# Nanobody substitutions against a DUF2087 protein

The target is a DUF2087 domain-containing protein from a Dehalococcoidia bacterium. The site spans several helices and a loop, mixing hydrophobic and charged side chains.

Target sequence: MTTQPNRPEEHIEDPVAALHQRARQLDRLLDDRGRVVRWPKRHKHRQLILDYLIEHIEPRQVMTEREVGALLDSLHTFRDVPLLRRCLVDEGMLERKRDGSAYWRPHRA

Starting nanobody: DVQLQESGGGLVQAGGSLRLSCAASGSISLLFFMGWWRQAPGKEREFVARIIFDGRKYLADSVKGRFTISIDSAENTLALQMNRLKPEDTAVYYCFAYSSRFYWGQGTQVTVSS

Predicted complex (target, then binder):
């Protein structure tokens, strides 16, 4: 039984369909082992990759630069760990000490 | 928010089988994909298997032919059937899911003795 207490204007997007489109776009950037296969041109697709990568780090996990590098290396195929690490830091998704000895996810979501 | 809870881990002899389950707190029909990662002591996390809402399945080469991933919509669970287990399969197995963000379970230990 479908209930529509408020009829949206015709330009309001279906949030479930939008979610599935976003997730499908991410899936096209992964190989059959879950590794990111390219660094795309569009920012929104790059953001999908960064969102995917950061979730492999637990919120309370603290890692060295070497450990972050090894993790990122295992999650992509185009051999550019410095790019991915820099993007995660630049986007505020990963924080670090000035000397690079420790990396962690910030609490601010 | 989706919460994931793994079960079915344990100790098994080489050549044996185990079935892992991952229960989700919300309807799994709203998730784009679900899957399993594993991590052995002293090793990096390793992708095991993923299933997409449209039925496509992806398995790591190291487990192809031995592991099967499936969704049980009636039980609202993701399953991993693991056959012909080897000592190399010993790890903590983590359920994961994606919709608008990733959700991770707490892990279940699988130990395969020789």
């Amino acid at each position: 039984m479908t209930t529509q207490p408020n009829r949206p204007e015709e330009h309001i997007e279906d949030p479930v369909a939008a979610l599935h489109q976003r997730a499908r776009q991410l899936d096209r950037l992964l190989d059959d082992r879950g590794r990111v296969v390219r660094w795309p041109k569009r920012h929104k697709h790059r953001q999908l990759i960064l969102d995917y990568l950061i979730e492999h780090i637990e919120p309370r996990q603290v890692m060295t630069e070497r450990e972050v590098g090894a993790l990122l290396d295992s999650l992509h195929t185009f051999r550019d760990v410095p790019l991915l690490r820099r993007c995660l830091v630049d986007e505020g998704m990963l924080e670090r000490k000035r000397d690079g000895s420790a990396y962690w996810r910030p609490h601010r979501a | 928010d989706v919460q994931l809870q793994e079960s079915g881990g344990g100790l098994v002899q080489a050549g044996g089988s185990l079935r892992l389950s991952c229960a989700a707190s919300g309807s799994i029909s709203l998730l784009f994909f679900m899957g399993w990662w594993r991590q052995a002591p002293g090793k990096e996390r390793e992708f095991v298997a993923r299933i997409i809402f449209d039925g496509r399945k992806y398995l790591a080469d190291s487990v192809k032919g031995r592991f099967t991933i499936s969704i049980d919509s009636a039980e609202n669970t993701l399953a991993l059937q693991m056959n012909r287990l080897k000592p190399e399969d010993t790890a903590v197995y983590y359920c994961f899911a994606y919709s608008s963000r990733f959700y991770w379970g707490q892990g279940t230990q699988v130990t395969v003795s020789s």

All structures and binding effects described here are computed, not measured. Numbering runs sequentially along each chain, without an antibody scheme; CDR1, CDR2 and CDR3 are the binder's variable loops. Each round modifies the reference, the best design so far. The starting design has no reliably predicted pose.

## Round 1: Tyr58→Phe/Tyr98→Lys/Phe102→Asn

What follows when CDR2 loses a hydroxyl and two CDR3 aromatics become polar residues?

Prediction: The variant ranks lower. Neither it nor the start docks convincingly, so contacts cannot explain the difference.

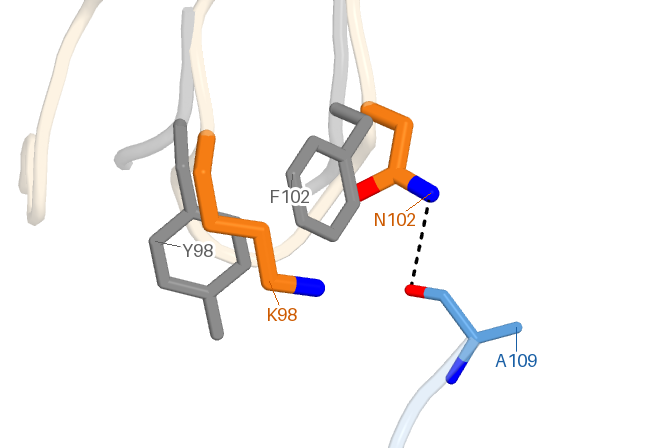
Tyr98→Lys/Phe102→Asn with target Ala109, the old binder laid onto the new pose; old side chains are gray, new ones orange and target residues blue. The close-ups each come from a single predicted structure, whose polar contacts are dashed; a bond that most other predictions lack is treated as absent in the text.

## Round 2: Phe33→Asn/Tyr98→Phe

How does an amide in CDR1 fare alongside a less polar ring in CDR3?

Prediction: The predicted effect is negative. The pose stays uncertain, leaving no structural explanation.

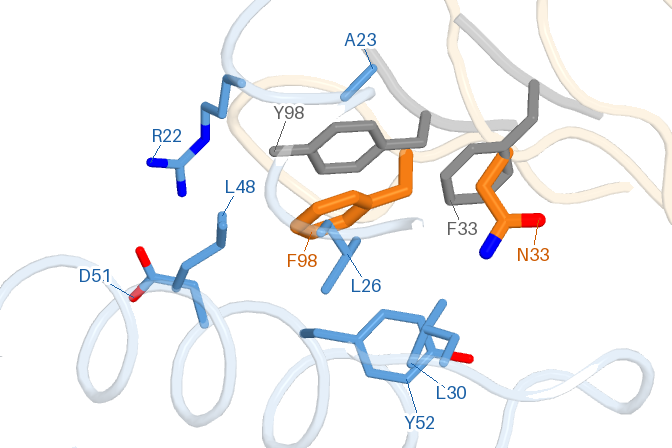
Phe33→Asn/Tyr98→Phe with target residues including Ala23, Leu26, Leu30 and Tyr52.

## Round 3: Leu30→Gln/Ile52→Asp

What if aliphatic residues in CDR1 and CDR2 become an amide and an acid?

Prediction: Predicted affinity falls, again without dependable contacts to interpret. The start remains the reference.

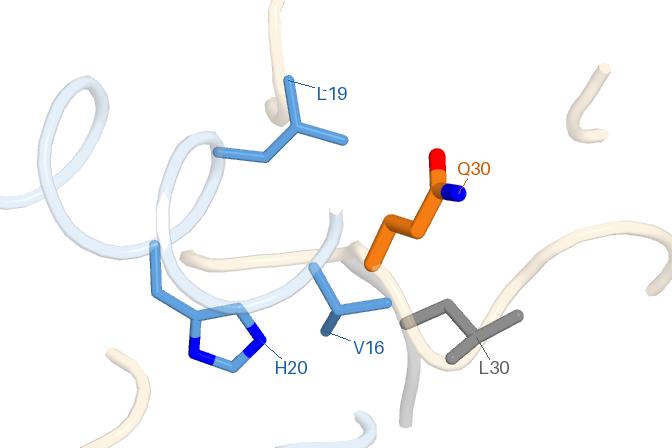
Leu30→Gln with target Val16, Leu19 and His20.

## Round 4: Leu30→Ser/Tyr58→Gly/Phe102→Leu

What does shrinking one side chain in each CDR do?

Prediction: The design ranks far higher and becomes the reference. A credible pose emerges, with binder Leu102 lying against target Glu55 and His56 and hydrogen-bonding to Glu55 through its backbone. Binder Ser30 only grazes target Leu19 and His20, as Gly58 does target Asp32. Less bulk may let the loops settle, but no substitution can be credited alone.

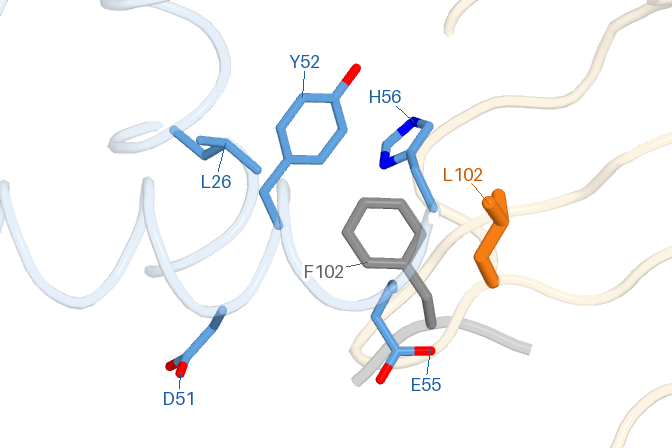
Phe102→Leu with target residues including Tyr52, Glu55 and His56.

## Round 5: Phe53→Gln/Leu102→Gly

How does the design respond to glutamine in CDR2 and glycine in CDR3?

Prediction: Predicted affinity falls sharply. Binder Gly102 keeps the backbone bond but loses leucine's packing against target Glu55 and His56. Binder Gln53 meets target His20, whereas phenylalanine brushed Arg24. The pose also shifts, and binder Arg50 loses target Asp32 and Gly34, so the cost may be distributed.

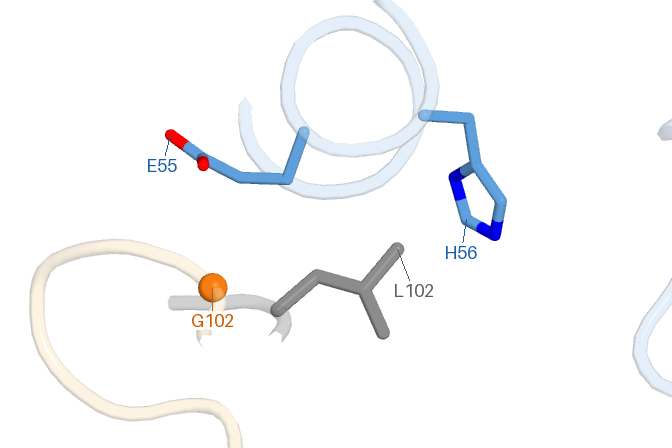
Leu102→Gly with target Glu55 and His56.

## Round 6: Arg101→Thr/Leu102→Asn

What comes of placing two neutral polar residues together in CDR3?

Prediction: The predicted effect is strongly negative, and no reliable pose remains. Both original residues rest against target Glu55, with leucine also reaching His56. The replacements may cover that helix poorly.

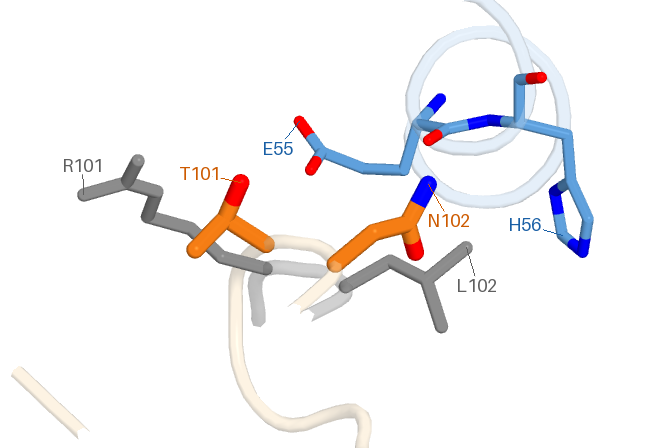
Arg101→Thr/Leu102→Asn laid onto the reference pose, with target Glu55 and His56.

## Round 7: Phe32→Leu/Arg56→Tyr

What happens when CDR1 gives up a ring and CDR2 acquires one?

Prediction: This variant ranks far lower and cannot be placed reliably. In the reference, binder Phe32 covers target Ala23, Leu26 and Asp27, while binder Arg56 forms a salt bridge with Asp27. Losing either the broad ring or the charge could matter.

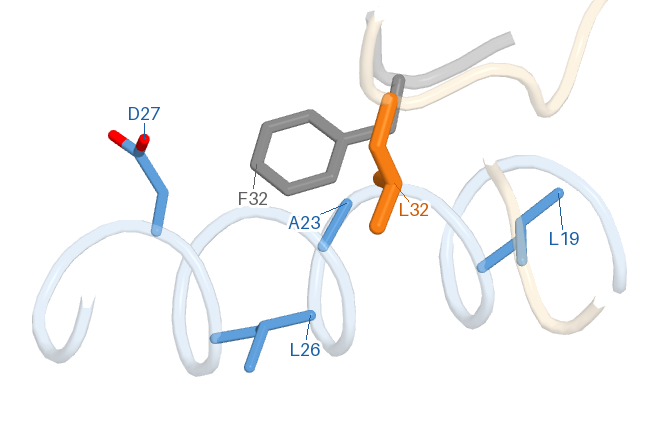
Phe32→Leu laid onto the reference pose, with target Leu19, Ala23, Leu26 and Asp27.

## Round 8: Arg101→Lys/Leu102→Asp

How does a lysine and aspartate pair fare in CDR3?

Prediction: Modelled affinity falls steeply, and the pose becomes uncertain. Lysine preserves the positive charge, but aspartate would put an acid where leucine meets target Glu55 and His56. Repulsion from Glu55 is plausible, though not isolated.

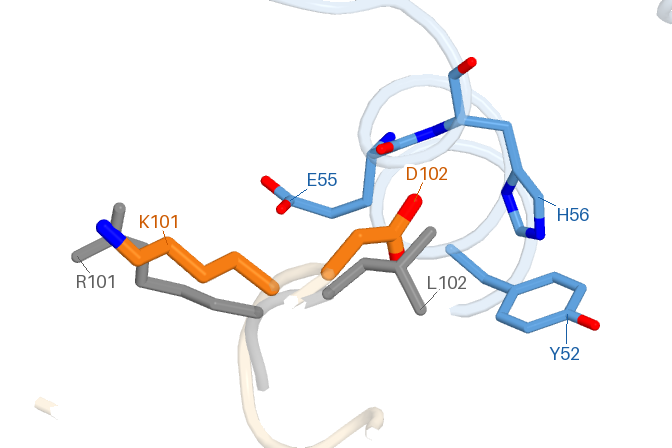
Arg101→Lys/Leu102→Asp laid onto the reference pose, with target Tyr52, Glu55 and His56.

## Round 9: Ile52→Arg/Lys57→Thr

What does relocating a positive charge within CDR2 do?

Prediction: Predicted affinity rises, and both substitutions carry forward. Binder Ile52 only skims target Asp27, whereas Arg52 forms a salt bridge with it, taking over from binder Arg56. Thr57, like the lysine before it, hardly engages target Asp32. Binder Phe33 and Tyr98 also gain packing against target Leu30 and Ala23, respectively. The charge is probably better placed for this acidic patch.

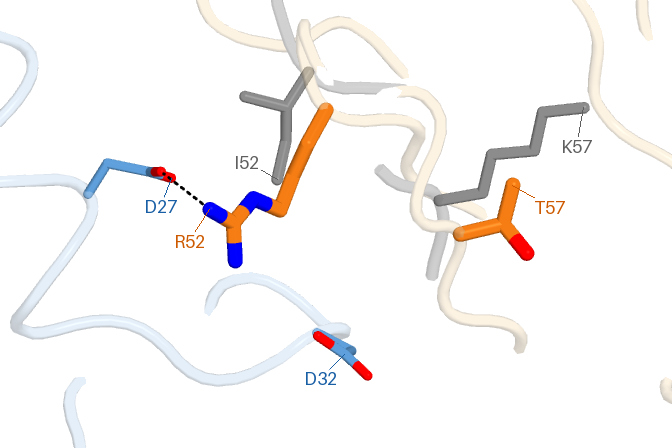
Ile52→Arg/Lys57→Thr with target Asp27 and Asp32.

## Round 10: Phe53→Arg/Tyr98→Phe/Leu102→Lys

What if CDR2 and CDR3 each gain a positive charge while a hydroxyl is removed?

Prediction: The result ranks far lower, with no trustworthy pose. In the reference, binder Tyr98 lies against target Ala23, Leu26 and Tyr52, and Leu102 against target Tyr52, Glu55 and His56. Binder Phe53 has no stable contact, so disturbed CDR3 packing seems the likelier cause.

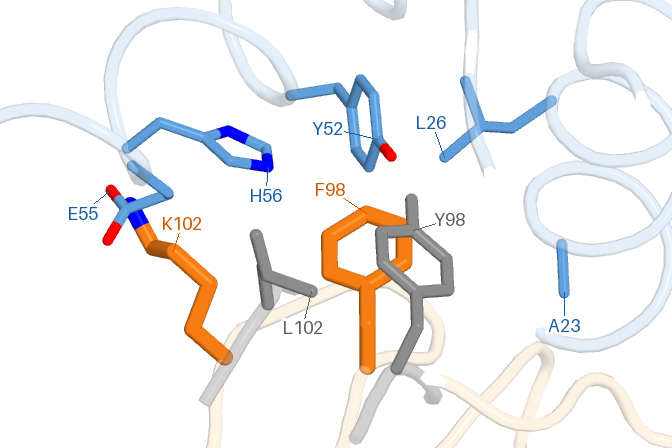
Tyr98→Phe/Leu102→Lys with target Ala23, Leu26, Tyr52, Glu55 and His56.

## Round 11: Phe32→Tyr/Ser99→Arg

What follows from adding a hydroxyl to CDR1 and an arginine to CDR3?

Prediction: The predicted effect is positive, making this the reference. Binder Tyr32 retains phenylalanine's contacts with target His20, Ala23 and Arg24, and adds Asp27. Where binder Ser99 grazes target Ala23, Arg99 lies against Leu19, suggesting that its length is useful. The backbone of binder Ser29 also gains a hydrogen bond to target His20. Either substitution may drive the gain.

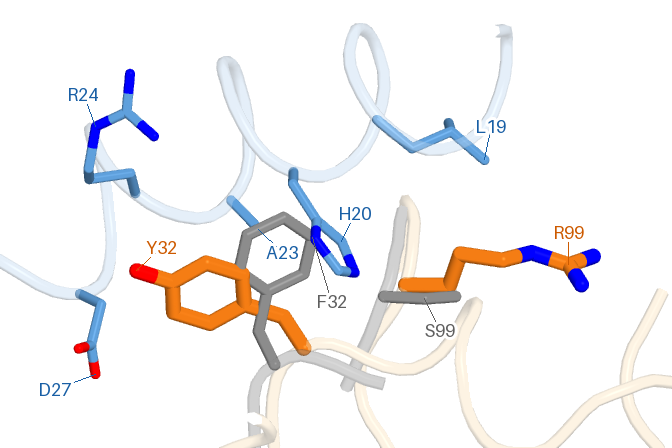
Phe32→Tyr/Ser99→Arg with target Leu19, His20, Ala23, Arg24 and Asp27.

## Round 12: Ser29→Met/Tyr32→Leu

How does CDR1 respond when two hydroxyl-bearing residues become nonpolar?

Prediction: Computed affinity falls. Binder Met29 lacks serine's backbone bond to target His20, and Leu32 keeps target Ala23 and Asp27 but misses His20 and Arg24. Other losses include binder Arg52's salt bridge to target Asp32, present in the reference. As in round 7, leucine may span this helix less well than a ring.

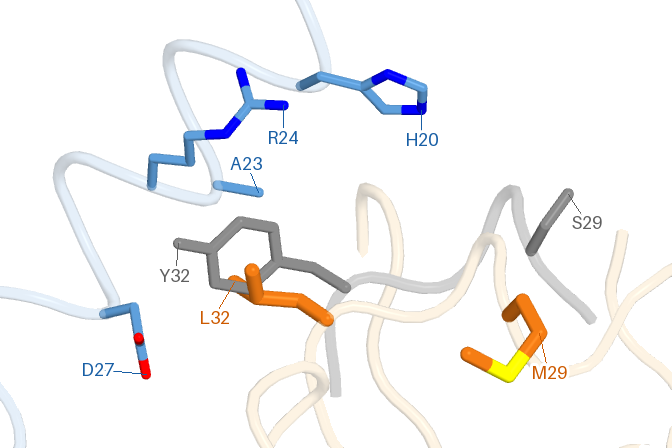
Ser29→Met/Tyr32→Leu with target His20, Ala23, Arg24 and Asp27.

## Round 13: Phe53→Leu/Arg99→Trp

What if an aromatic leaves CDR2 and a larger one enters CDR3?

Prediction: The pair ranks lower. Binder Leu53 loses phenylalanine's contact with target His20, and binder Ser29's bond to that histidine disappears too. Trp99 meets target Leu19 as arginine does, so the cost may lie around His20.

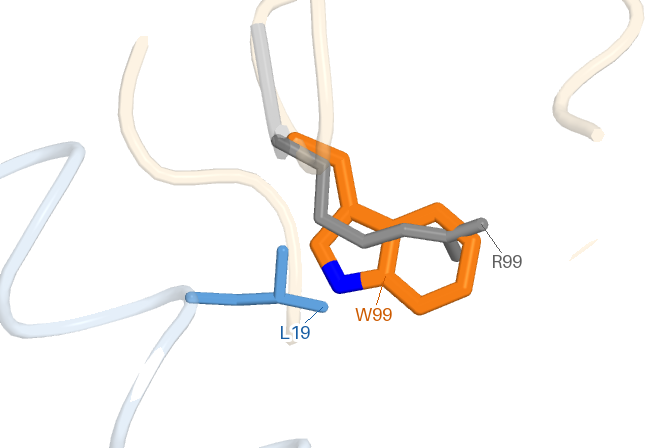
Arg99→Trp with target Leu19.

## Round 14: Ser30→Lys/Arg52→Leu/Phe53→His

What comes of lysine in CDR1 with leucine and histidine in CDR2?

Prediction: A large fall in predicted affinity follows, and the pose is no longer dependable. Leucine cannot reproduce binder Arg52's salt bridges to target Asp27 and Asp32. The other changes may contribute, since binder Ser30 sits near target Val16 and His20, and Phe53 rests on His20.

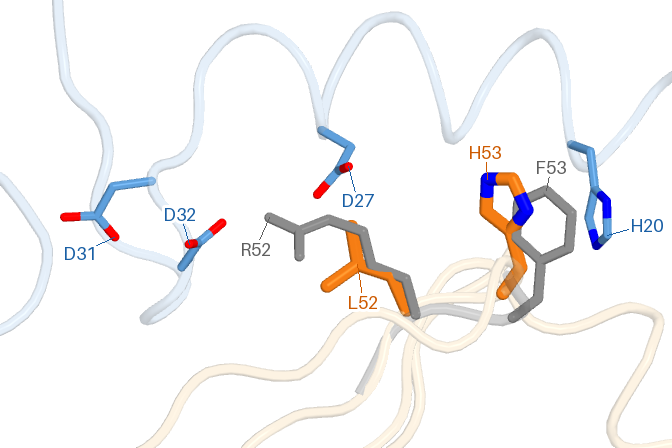
Arg52→Leu/Phe53→His laid onto the reference pose, with target His20, Asp27, Asp31 and Asp32.

## Round 15: Arg50→Val/Leu102→Asn

How does valine in CDR2 combine with asparagine in CDR3?

Prediction: The combination ranks far lower. Binder Arg50 forms a salt bridge with target Asp27, bonds to the backbone of Asp31 and Asp32, and contacts Gly34; valine meets only target Arg33. Binder Asn102 hydrogen-bonds to target His56 and the Tyr52 backbone, replacing leucine's packing there. These new bonds apparently cannot offset the losses.

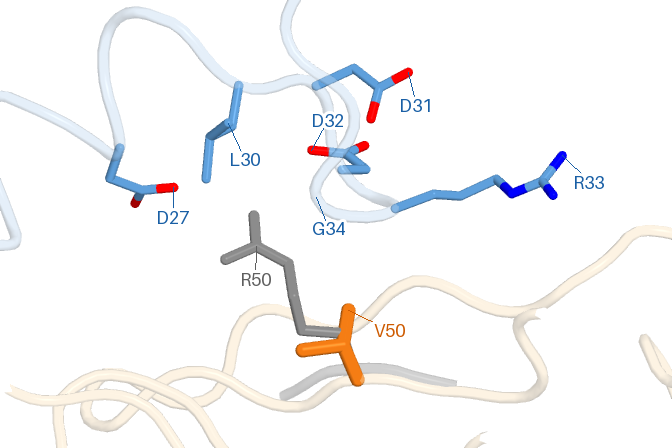
Arg50→Val with target Asp27 and the loop from Leu30 to Gly34.

## Round 16: Arg99→Lys/Ser100→Ala

What do two conservative CDR3 substitutions do?

Prediction: Their predicted effect is negative. Binder Lys99 still contacts target Leu19. Ala100 goes beyond serine's faint contacts, resting on Leu19 and making a backbone hydrogen bond to target Arg22. These local contacts do not explain the decline, though the loss of binder Ser29's bond to target His20 might.

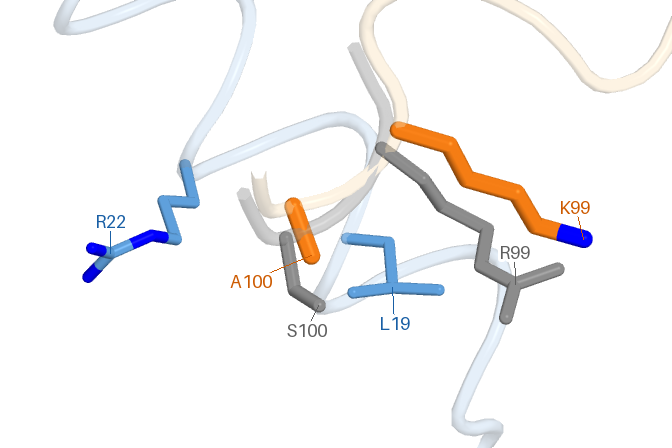
Arg99→Lys/Ser100→Ala with target Leu19 and Arg22.

## The resulting design

The best design comes from round 11 and carries Leu30→Ser/Phe32→Tyr/Ile52→Arg/Lys57→Thr/Tyr58→Gly/Ser99→Arg/Phe102→Leu. It ranks far higher than the start, with a confidently predicted interface.

Final sequence: DVQLQESGGGLVQAGGSLRLSCAASGSISSLYFMGWWRQAPGKEREFVARIRFDGRTGLADSVKGRFTISIDSAENTLALQMNRLKPEDTAVYYCFAYRSRLYWGQGTQVTVSS

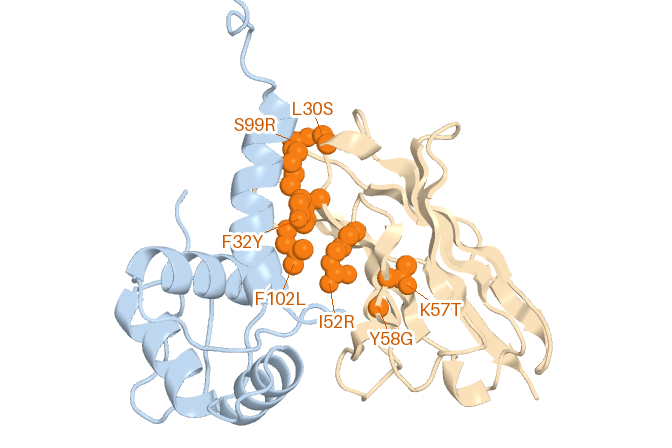
The whole final complex, target pale blue and binder pale orange, with side chains that differ from the start as orange spheres.

## What this target wants from a binder

The predictions favor arginines at binder positions 50 and 52, facing the target's acidic Asp27 and Asp32. Along the target helix from Leu19 to Asp27, they favor binder aromatics Tyr32, Phe53 and Tyr98, the long Arg99, and a backbone bond from Ser29 to target His20.

At target Tyr52, Glu55 and His56, the preferred partner is a medium-sized hydrophobic residue, binder Leu102, with neighboring Arg101 pairing with Glu55. The unchanged framework extends the interface: binder Trp37 and Trp104 meet target His56, and Glu44 pairs with target Arg66.

The predictions also favor keeping binder positions 30 and 58 small. They disfavor glycine or polar residues at 102, leucine at 32, and removing the charge at 50 or 52. Because every round combines substitutions, these position-by-position preferences remain inferences.